The surface this nanobody covers is largely helical, with a stretch of β-strand alongside. It belongs to a DUF4286 domain-containing protein from an unclassified Ignavibacteriales organism, and the sequence used may be just one domain of that protein.

Target: MIYYKVNISLNKNIENKWLDWMNKIHVPEVLNTGYFLGHKILKNIQPENDQDKVEYTIMYECESINKYLEYSVKAAPELQKKHTELFKGTFTANREILEAI

Starting nanobody: EVQLVESGGGLVQPGGSLRLSCAASGRTFFFLDMGWYRQAPGKGRELVAGIISGVDVTGYADSVKGRFTISRDNAKNTLYLQMNSLRPEDTAVYYCAFAQYYDPQEYGDGEAYWGQGTLVTVSS

Co-folded model of the target and the binder:
């Protein structure tokens, strides 16, 4: 099992708008690509040192390295662009690929 | 601007070998997930082989396992596909592709970069 981990730091003032859009639109679109088996959205309750920010992790379950690689080239750019168009200037993100052992 | 140039395609008999190269150039260095894709006439682009950025973790399509080997030379910004034991069903245009890690402060939006393709024909 591969986990595609997206770490996001958001301005507090857009948190509710971001969560609503993530749950209603973005995560369904990511799952509808067919590359992932499921997801979890996690809020970091011990965020680093910036009281104007909140931190989230989205974990997508992925069957294989091949499925992740196809997603990253074929689907991810357009989906990430939609996120940026709505939230540019209000977030930072990084990504990790994890394997269950 | 990132540019990808594929080379090494051509006509080869069944059972033959080819080595594809993909030279990357541009103004910036990215940590990229990399791969070779192929498109047969009337079909979509499918993953043939890929490498996760910064490590030697690879994935191969089942149809090419044991016959194809992906590799890279980071010093030359070049991705390779060694294709052995070629079959007529391997006939396609082969594309290299790189996926950029998203960081809106440094790299802009998430981007994929595709080459123009190199034709591989496997025929008697």
């Amino acid at each position: 099992m591969i986990y595609y981990k997206v770490n996001i730091s958001l301005n507090k003032n857009i948190e509710n708008k971001w969560l609503d859009w993530m749950n209603k639109i973005h995560v369904p679109e990511v799952l509808n690509t067919g590359y992932f088996l499921g997801h979890k959205i996690l809020k970091n309750i011990q965020p680093e040192n910036d009281q104007d920010k909140v931190e989230y992790t989205i974990m997508y379950e992925c069957e294989s390295i091949n499925k992740y690689l196809e997603y990253s080239v074929k689907a991810a750019p357009e989906l990430q662009k939609k996120h940026t168009e709505l939230f540019k200037g209000t977030f930072t993100a990084n990504r990790e690929i994890l394997e269950a052992i | 601007e990132v540019q990808l140039v594929e080379s090494g395609g051509g006509l080869v008999q069944p059972g033959g070998s080819l080595r594809l190269s993909c030279a990357a150039s541009g103004r910036t260095f990215f940590f990229l997930d990399m791969g070779w894709y192929r498109q047969a006439p009337g079909k979509g682009r499918e993953l043939v082989a890929g490498i996760i950025s910064g490590v030697d973790v690879t994935g191969y399509a089942d149809s090419v396992k044991g016959r194809f080997t992906i590799s890279r030379d980071n010093a030359k910004n070049t991705l390779y596909l060694q294709m052995n034991s070629l079959r007529p069903e391997d006939t396609a245009v082969y594309y290299c592709a790189f996926a950029q890690y998203y960081d809106p402060q440094e790299y802009g939006d998430g981007e994929a970069y595709w080459g123009q393709g190199t034709l591989v024909t496997v025929s008697s």

Numbering runs sequentially along each chain and follows no antibody scheme. Every structure and outcome here is computed, and none has been measured.

At the start, the binder's framework residues Tyr37, Arg45, Leu47, Tyr60 and Trp114 lie along the target's helical face between Asn66 and Lys74. Asp33 of CDR1 hydrogen-bonds to the target's Tyr68, Ile52 and Val57 of CDR2 cover its Ile65, and CDR3 reaches from its Val73 past Gln80 and Thr84 to the strand around Arg95. Each design is compared with the template, the best sequence so far.

The first design, Y102D+E111T in CDR3, leaves the modelled interface about level. The binder's Tyr102 lay against the target's Gln80, Phe91, Ala93 and Arg95 and hydrogen-bonded to Thr84, whereas aspartate makes no lasting contact. Position 111 only grazes the target's Pro77 either way. The binder's Tyr101 and Tyr107 pick up packing on Gln80 and Phe91 respectively, which may make up for the missing ring.

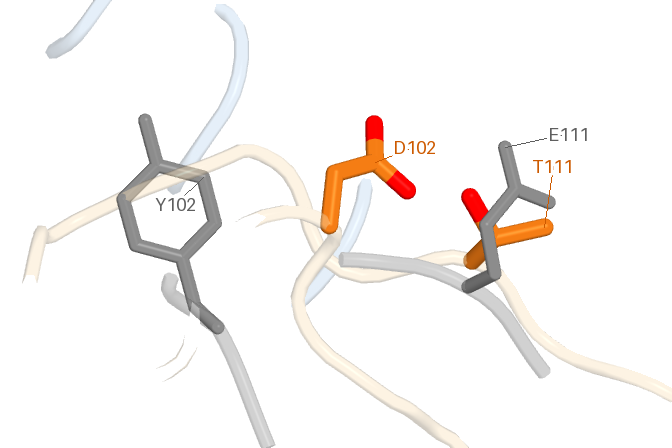
Y102D+E111T, with the old binder laid onto the new pose, old side chains gray and new ones orange; target residues, blue in these close-ups, are too distant to be drawn here. Dashes in these pictures mark polar contacts in a single prediction; some don't hold up in repeat predictions, and the text doesn't count them.

With D33Y+P104V, in CDR1 and CDR3, the modelled interface deteriorates sharply. Asp33 bonded to the target's Tyr68 and touched Leu69, while Pro104 rested on its Phe91. The variant cannot be placed with confidence, so there are no new contacts to read. A bulky ring at 33 could crowd the helix, but the two swaps cannot be separated.

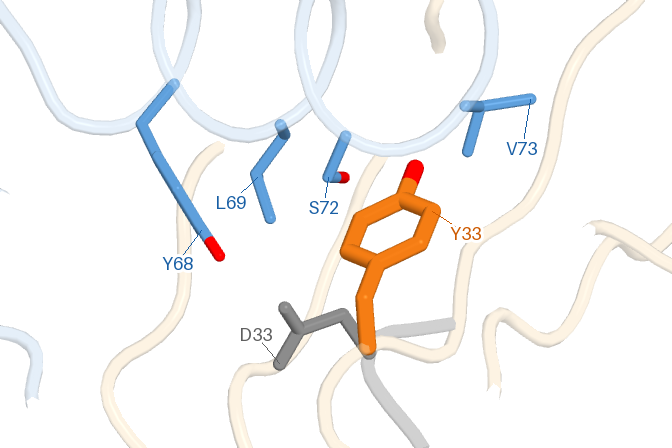
D33Y beside the target's Tyr68, Leu69, Ser72 and Val73.

Y101F+P104R, both in CDR3, makes no real difference to the calculation. Phe101 packs against the target's Ala76, Gln80 and Arg95, where tyrosine only brushed Tyr68. Arg104 gives up the proline's contact with Phe91 and merely skims Arg95 and Ile97. Gain and loss may cancel, and the template stays.

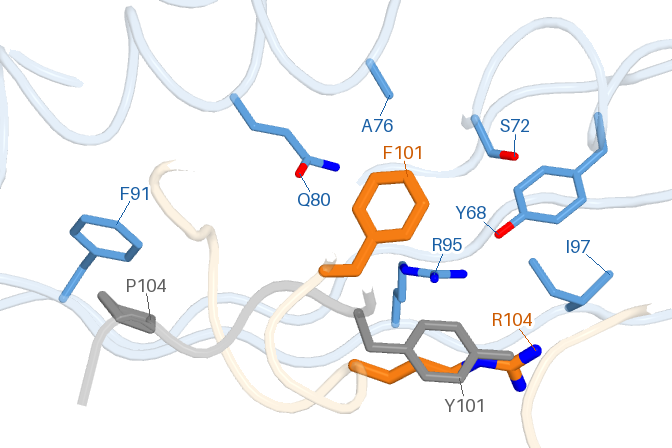
Y101F+P104R among target residues including Ala76, Gln80, Phe91 and Arg95.

Y102D+E111K comes out roughly even with the template. Asp102 again abandons the tyrosine's contacts, and the binder's Tyr107 again finds the target's Phe91. Lys111 is as marginal to the target's Pro77 as glutamate was, so charge at this CDR3 position seems to matter little.

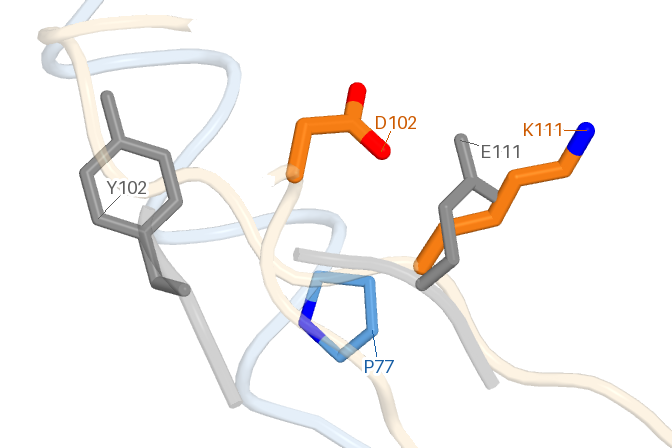
Y102D+E111K near the target's Pro77, with the old binder laid onto the new pose.

G110S, a single swap in CDR3, is favored by the calculation. Glycine hardly reached the target's Pro77 and Gln80, but serine hydrogen-bonds to Gln80 through both backbone and side chain. A small hydroxyl suits the glutamine amide and plausibly anchors the loop to the helix. The binder's Asp33 also gains a bond to the target's Ser72. This design becomes the template.

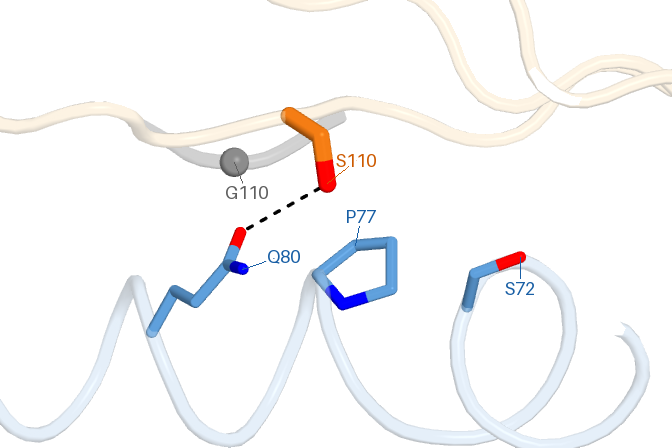
G110S with the target's Ser72, Pro77 and Gln80.

When A99V+E106R is made in CDR3, the modelled interface improves. Val99 adds the target's Ser72 to the Val73 contact that alanine had. Glu106 paired its backbone with the target's Ala93, whereas Arg106 bonds through its backbone to Arg95 and packs on Arg95 and Ile97.

The neighbouring loop shifts too. The binder's Tyr107 leaves the target's Thr84, Lys88 and Phe91 for Asn94, and Gly108 takes over the backbone pairing with Ala93. Arginine against arginine is no charge match, so packing and backbone alignment are likelier explanations, although neither swap is tested alone. Both are carried into the template.

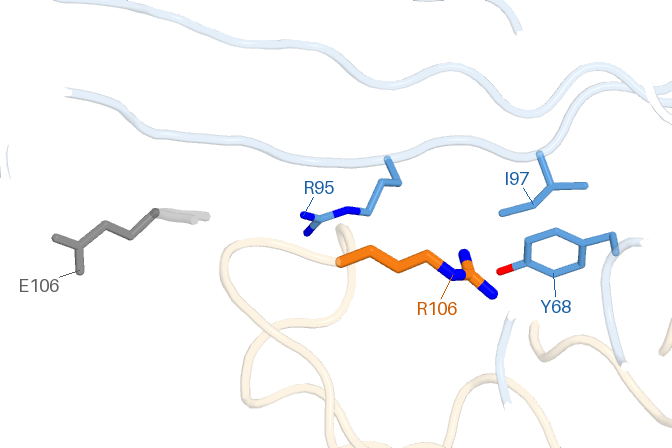
E106R with the target's Tyr68, Arg95 and Ile97, the old binder laid onto the new pose.

G108V, in the same stretch of CDR3, is disfavored. Glycine's backbone bonded to the target's Ala93 and Arg95. Valine replaces those bonds with packing on Phe91, Thr92 and Ala93, and the binder's Arg106 loses its hold on Arg95. A side chain here probably hinders the close approach that backbone pairing needs.

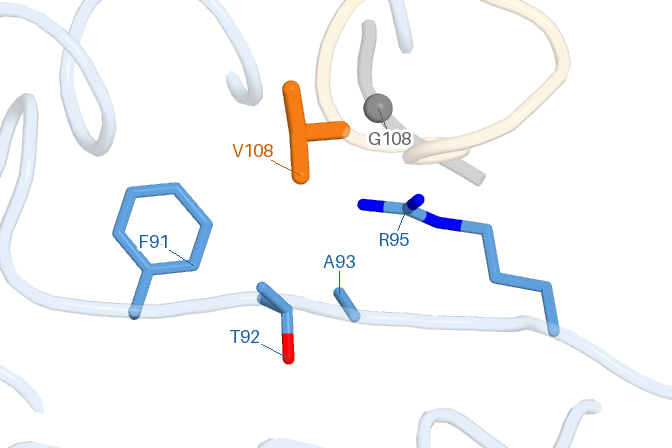
G108V against the target's Phe91, Thr92, Ala93 and Arg95.

A97P, at the base of CDR3, is strongly disfavored by the calculation. Proline touches the target's Val73 as alanine did, but the binder's Asp33 loses Tyr68 and its Arg106 loses the bond to Arg95. Proline has no amide hydrogen and fits poorly within a β-strand, so it may distort the support for these loops.

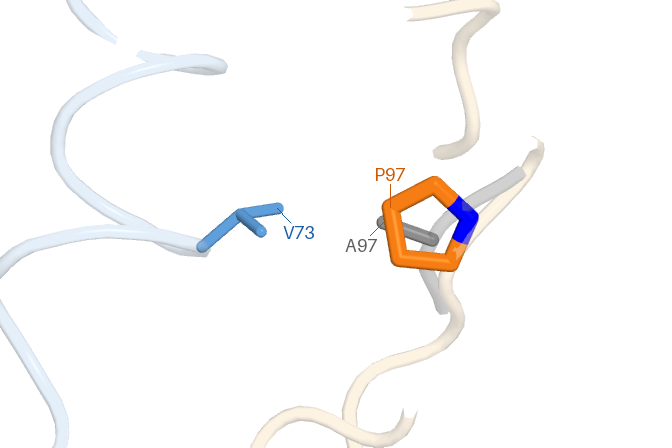
A97P next to the target's Val73.

The modelled interface deteriorates with D33L+G59A, in CDR1 and CDR2. Leu33 still packs on the target's Tyr68 and Leu69, but it cannot hydrogen-bond to Tyr68 and no longer touches Ser72. Ala59 makes proper contact with the target's Ile65, which glycine scarcely reached, while the binder's Arg106 comes off Arg95. The lost polar bond is a plausible cause, though it is not isolated.

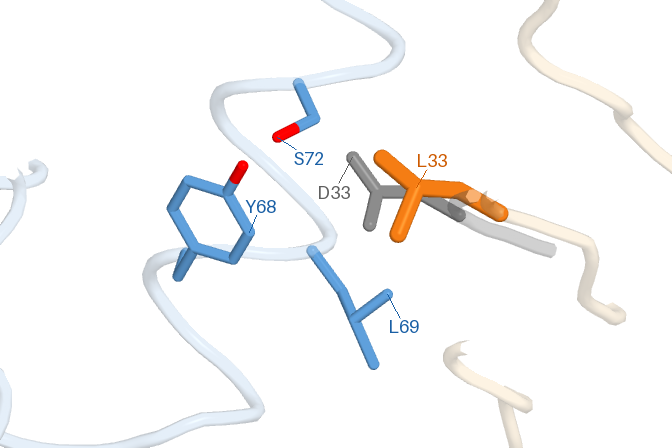
D33L with the target's Tyr68, Leu69 and Ser72.

D109E lengthens a CDR3 side chain by one methylene, and the calculation disfavors it. Glutamate keeps the aspartate's hydrogen bond to the target's Thr84 but packs there instead of on Gln80. The binder's Tyr107 swings back from Asn94 toward Thr84 and Lys88, and Arg106 releases Arg95. The cost seems to lie in this loop rearrangement more than in the acid's own contacts.

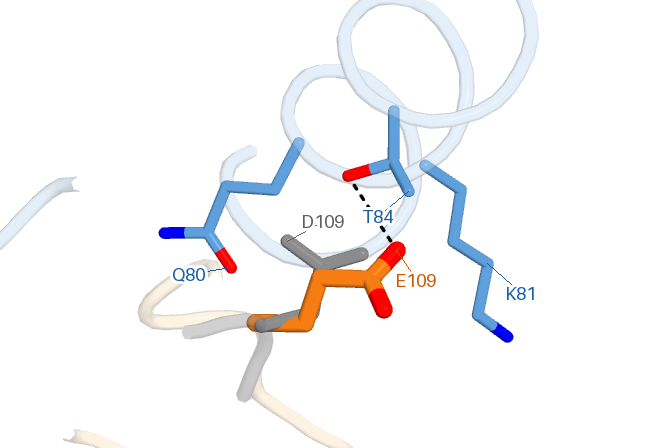
D109E near the target's Gln80, Lys81 and Thr84.

For V57I+G108A, in CDR2 and CDR3, the modelled interface deteriorates. Ile57 sits on the target's Ile65 just as valine did. Ala108 keeps a backbone bond to Arg95 but loses the pairing with Ala93, and the binder's Arg106 again lets go of Arg95. The resemblance to G108V suggests that even a methyl is unwelcome at 108, though Ile57 may contribute.

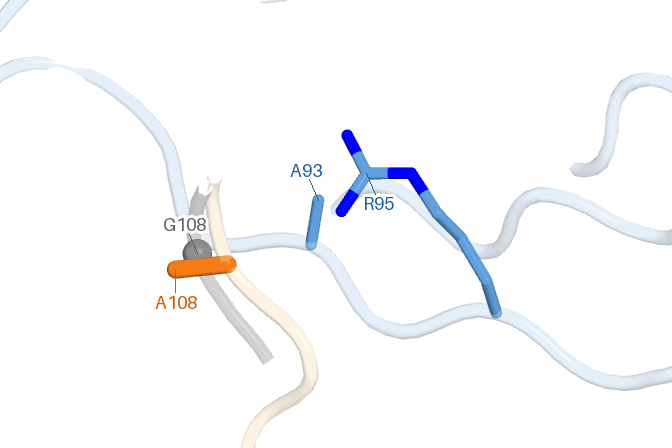
G108A beside the target's Ala93 and Arg95.

I52M+Y107W, another CDR2 and CDR3 pair, is disfavored. Ile52 covered the target's Ile65, Tyr68 and Leu69, whereas methionine keeps Ile65 and reaches toward Ile97. Trp107 exchanges the tyrosine's packing on the target's Asn94 for a backbone bond to Arg95, which Arg106 loses. Both the helical patch and the strand contact change, and either could account for the result.

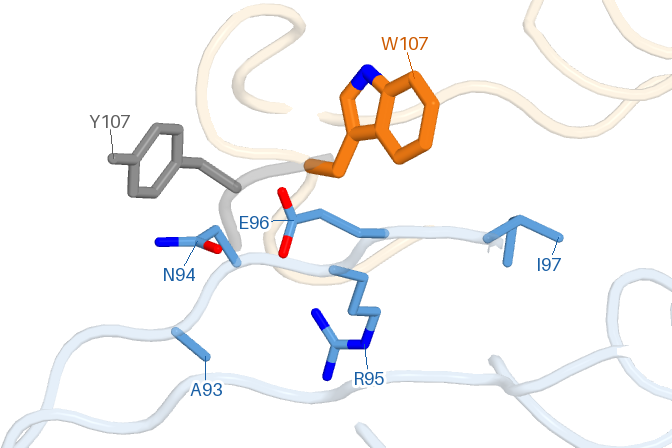
Y107W along the target's strand from Ala93 to Ile97.

With R106D+D109Q in CDR3, the modelled interface deteriorates. Asp106 only skims the target's Ala93, making none of the arginine's contacts with Arg95 and Ile97. Gln109 leans on the target's Lys81 instead of bonding to Thr84 and touching Gln80. The binder's Gly108 also loses its backbone bonds, so the loop appears loosened at both helix and strand.

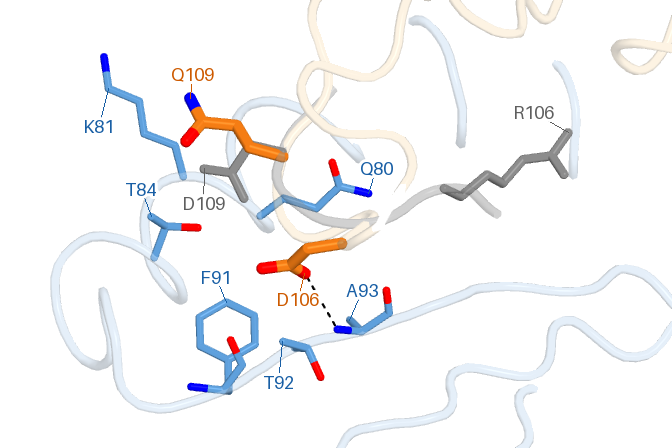
R106D+D109Q with the target's Gln80, Lys81, Thr84 and Ala93, the old binder laid onto the new pose.

The calculation heavily disfavors A97W+A112M, at the two ends of CDR3. Both larger side chains still touch the target's Val73, as the alanines did. However, the framework's Tyr37 loses its bond to the backbone of the target's Leu69, and Arg45 loses its bond to Lys74. The added bulk probably props the framework away from the helix.

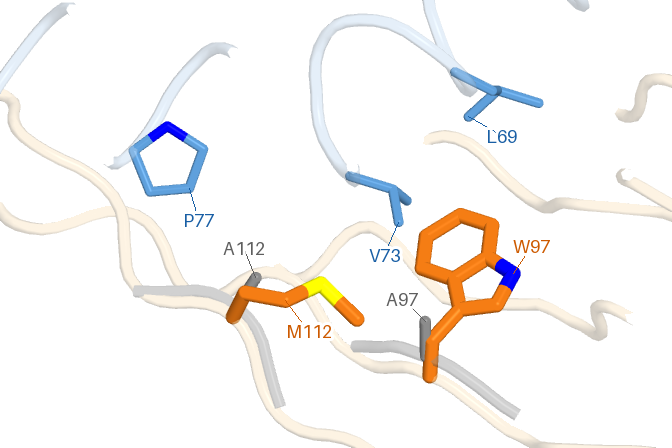
A97W+A112M around the target's Leu69, Val73 and Pro77.

Q105S+D109E, in CDR3, leaves the modelled interface essentially unchanged. Ser105 preserves the glutamine's backbone pairing with the target's Arg95. Glu109 keeps the Thr84 bond and Gln80 contact, adds packing on Lys81 and Thr84, and this time the binder's Arg106 stays in place. Since D109E alone was disfavored, serine may help the loop accommodate the longer acid. The pair is not carried forward.

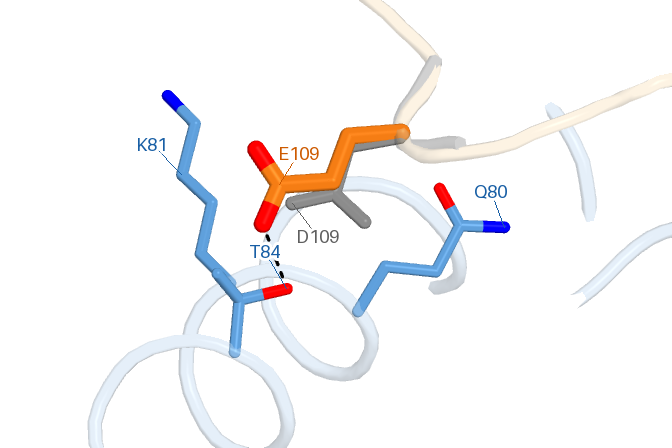
D109E, made together with Q105S, near the target's Gln80, Lys81 and Thr84.

I52V trims one carbon from CDR2, and the modelled interface deteriorates. Valine holds on to the target's Ile65 and Leu69 but falls short of Tyr68. Methionine missed that ring too, suggesting that isoleucine's shape matters as well as its hydrophobicity. The binder's Arg106 also leaves Arg95, a change that the local contacts do not explain.

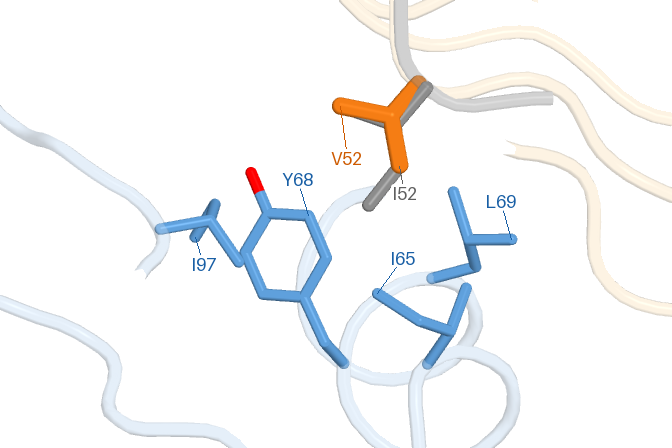
I52V with the target's Ile65, Tyr68, Leu69 and Ile97.

G50D+Y107G, in CDR2 and CDR3, is strongly disfavored. Gly50 lay just within reach of the target's Leu69, and Tyr107 packed on its Asn94. No reliable docking emerges for the variant. A charge pressed against leucine and a loop made more flexible are both plausible causes.

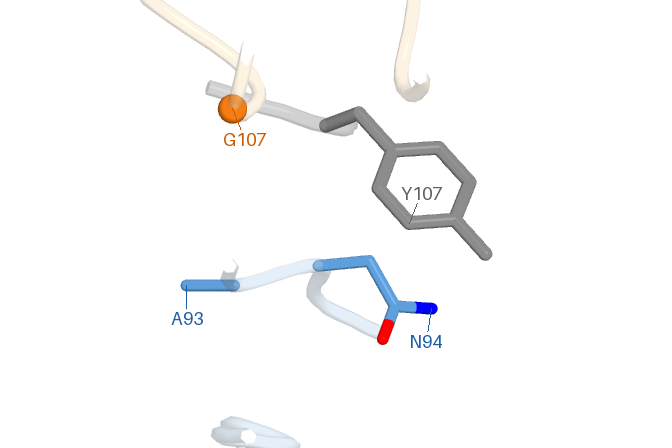
Y107G near the target's Ala93 and Asn94, with the variant laid onto the earlier design's pose.

Under G50M, in CDR2, the modelled interface deteriorates severely. Methionine packs on the target's Leu69 and Val73, far more contact than glycine offered, while the binder's Asp33 loses its packing on Tyr68. The contacts alone do not explain so large a drop. Taken with the G50D design, it suggests that the helix needs the room glycine leaves.

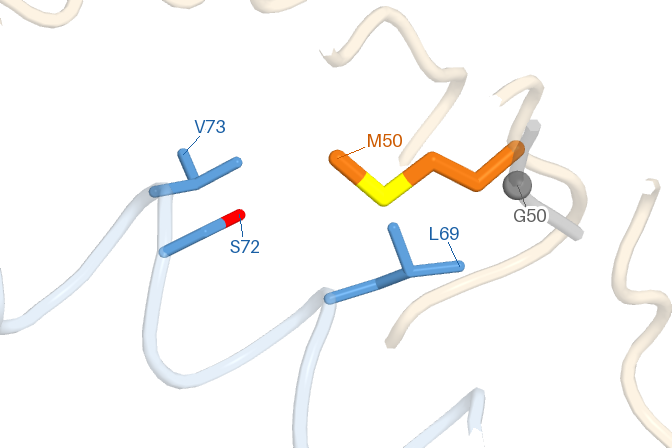
G50M against the target's Leu69, Ser72 and Val73.

The best design overall is the template carrying A99V+E106R+G110S. Its predicted interface is confident, and the calculation favors it over the starting nanobody by a wide margin.

Final nanobody: EVQLVESGGGLVQPGGSLRLSCAASGRTFFFLDMGWYRQAPGKGRELVAGIISGVDVTGYADSVKGRFTISRDNAKNTLYLQMNSLRPEDTAVYYCAFVQYYDPQRYGDSEAYWGQGTLVTVSS

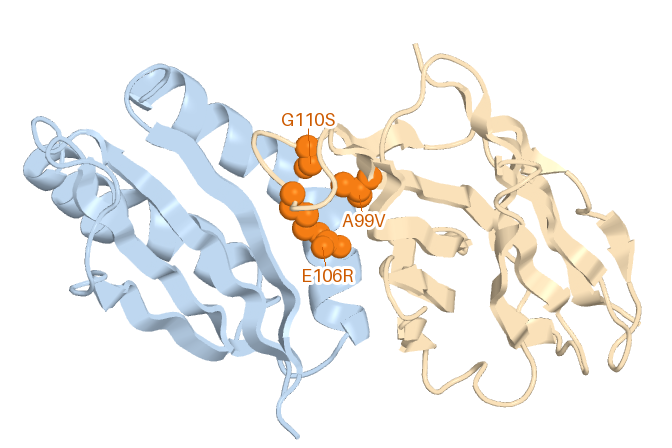
The whole final complex, with the target pale blue, the binder pale orange and the side chains that differ from the start as orange spheres.

On the target's helical face, the predictions favor a close, uncrowded fit. The binder's Ile52 covers Ile65, Tyr68 and Leu69, and its Asp33 supplies a short polar partner for Tyr68. Framework residues Tyr37, Arg45, Leu47 and Tyr60, never swapped here, line the helix. Around the target's Val73, the favored design has small nonpolar side chains at 97, 99 and 112 beside Trp114, with glycine at 50 leaving space for Leu69.

Farther along, the predictions favor serine at 110 for the target's Gln80 and an acid at 109 for its Thr84, with aspartate the safer choice. At the strand from Ala93 to Ile97, they favor backbone hydrogen bonds from binder positions 105, 106 and 108, with arginine at 106 lying over Arg95 and Ile97, tyrosine at 107 and glycine at 108. Positions 101, 102, 104 and 111 looked tolerant, at least in the starting loop.

The changes to avoid, by these predictions, are side chains at 50 or 108, proline at 97, bulk around the target's Val73, and swaps that give up contact with its Tyr68 or pull CDR3 off the strand. Extra hydrophobic contact does not pay in these models when it displaces the hydrogen bonds around it.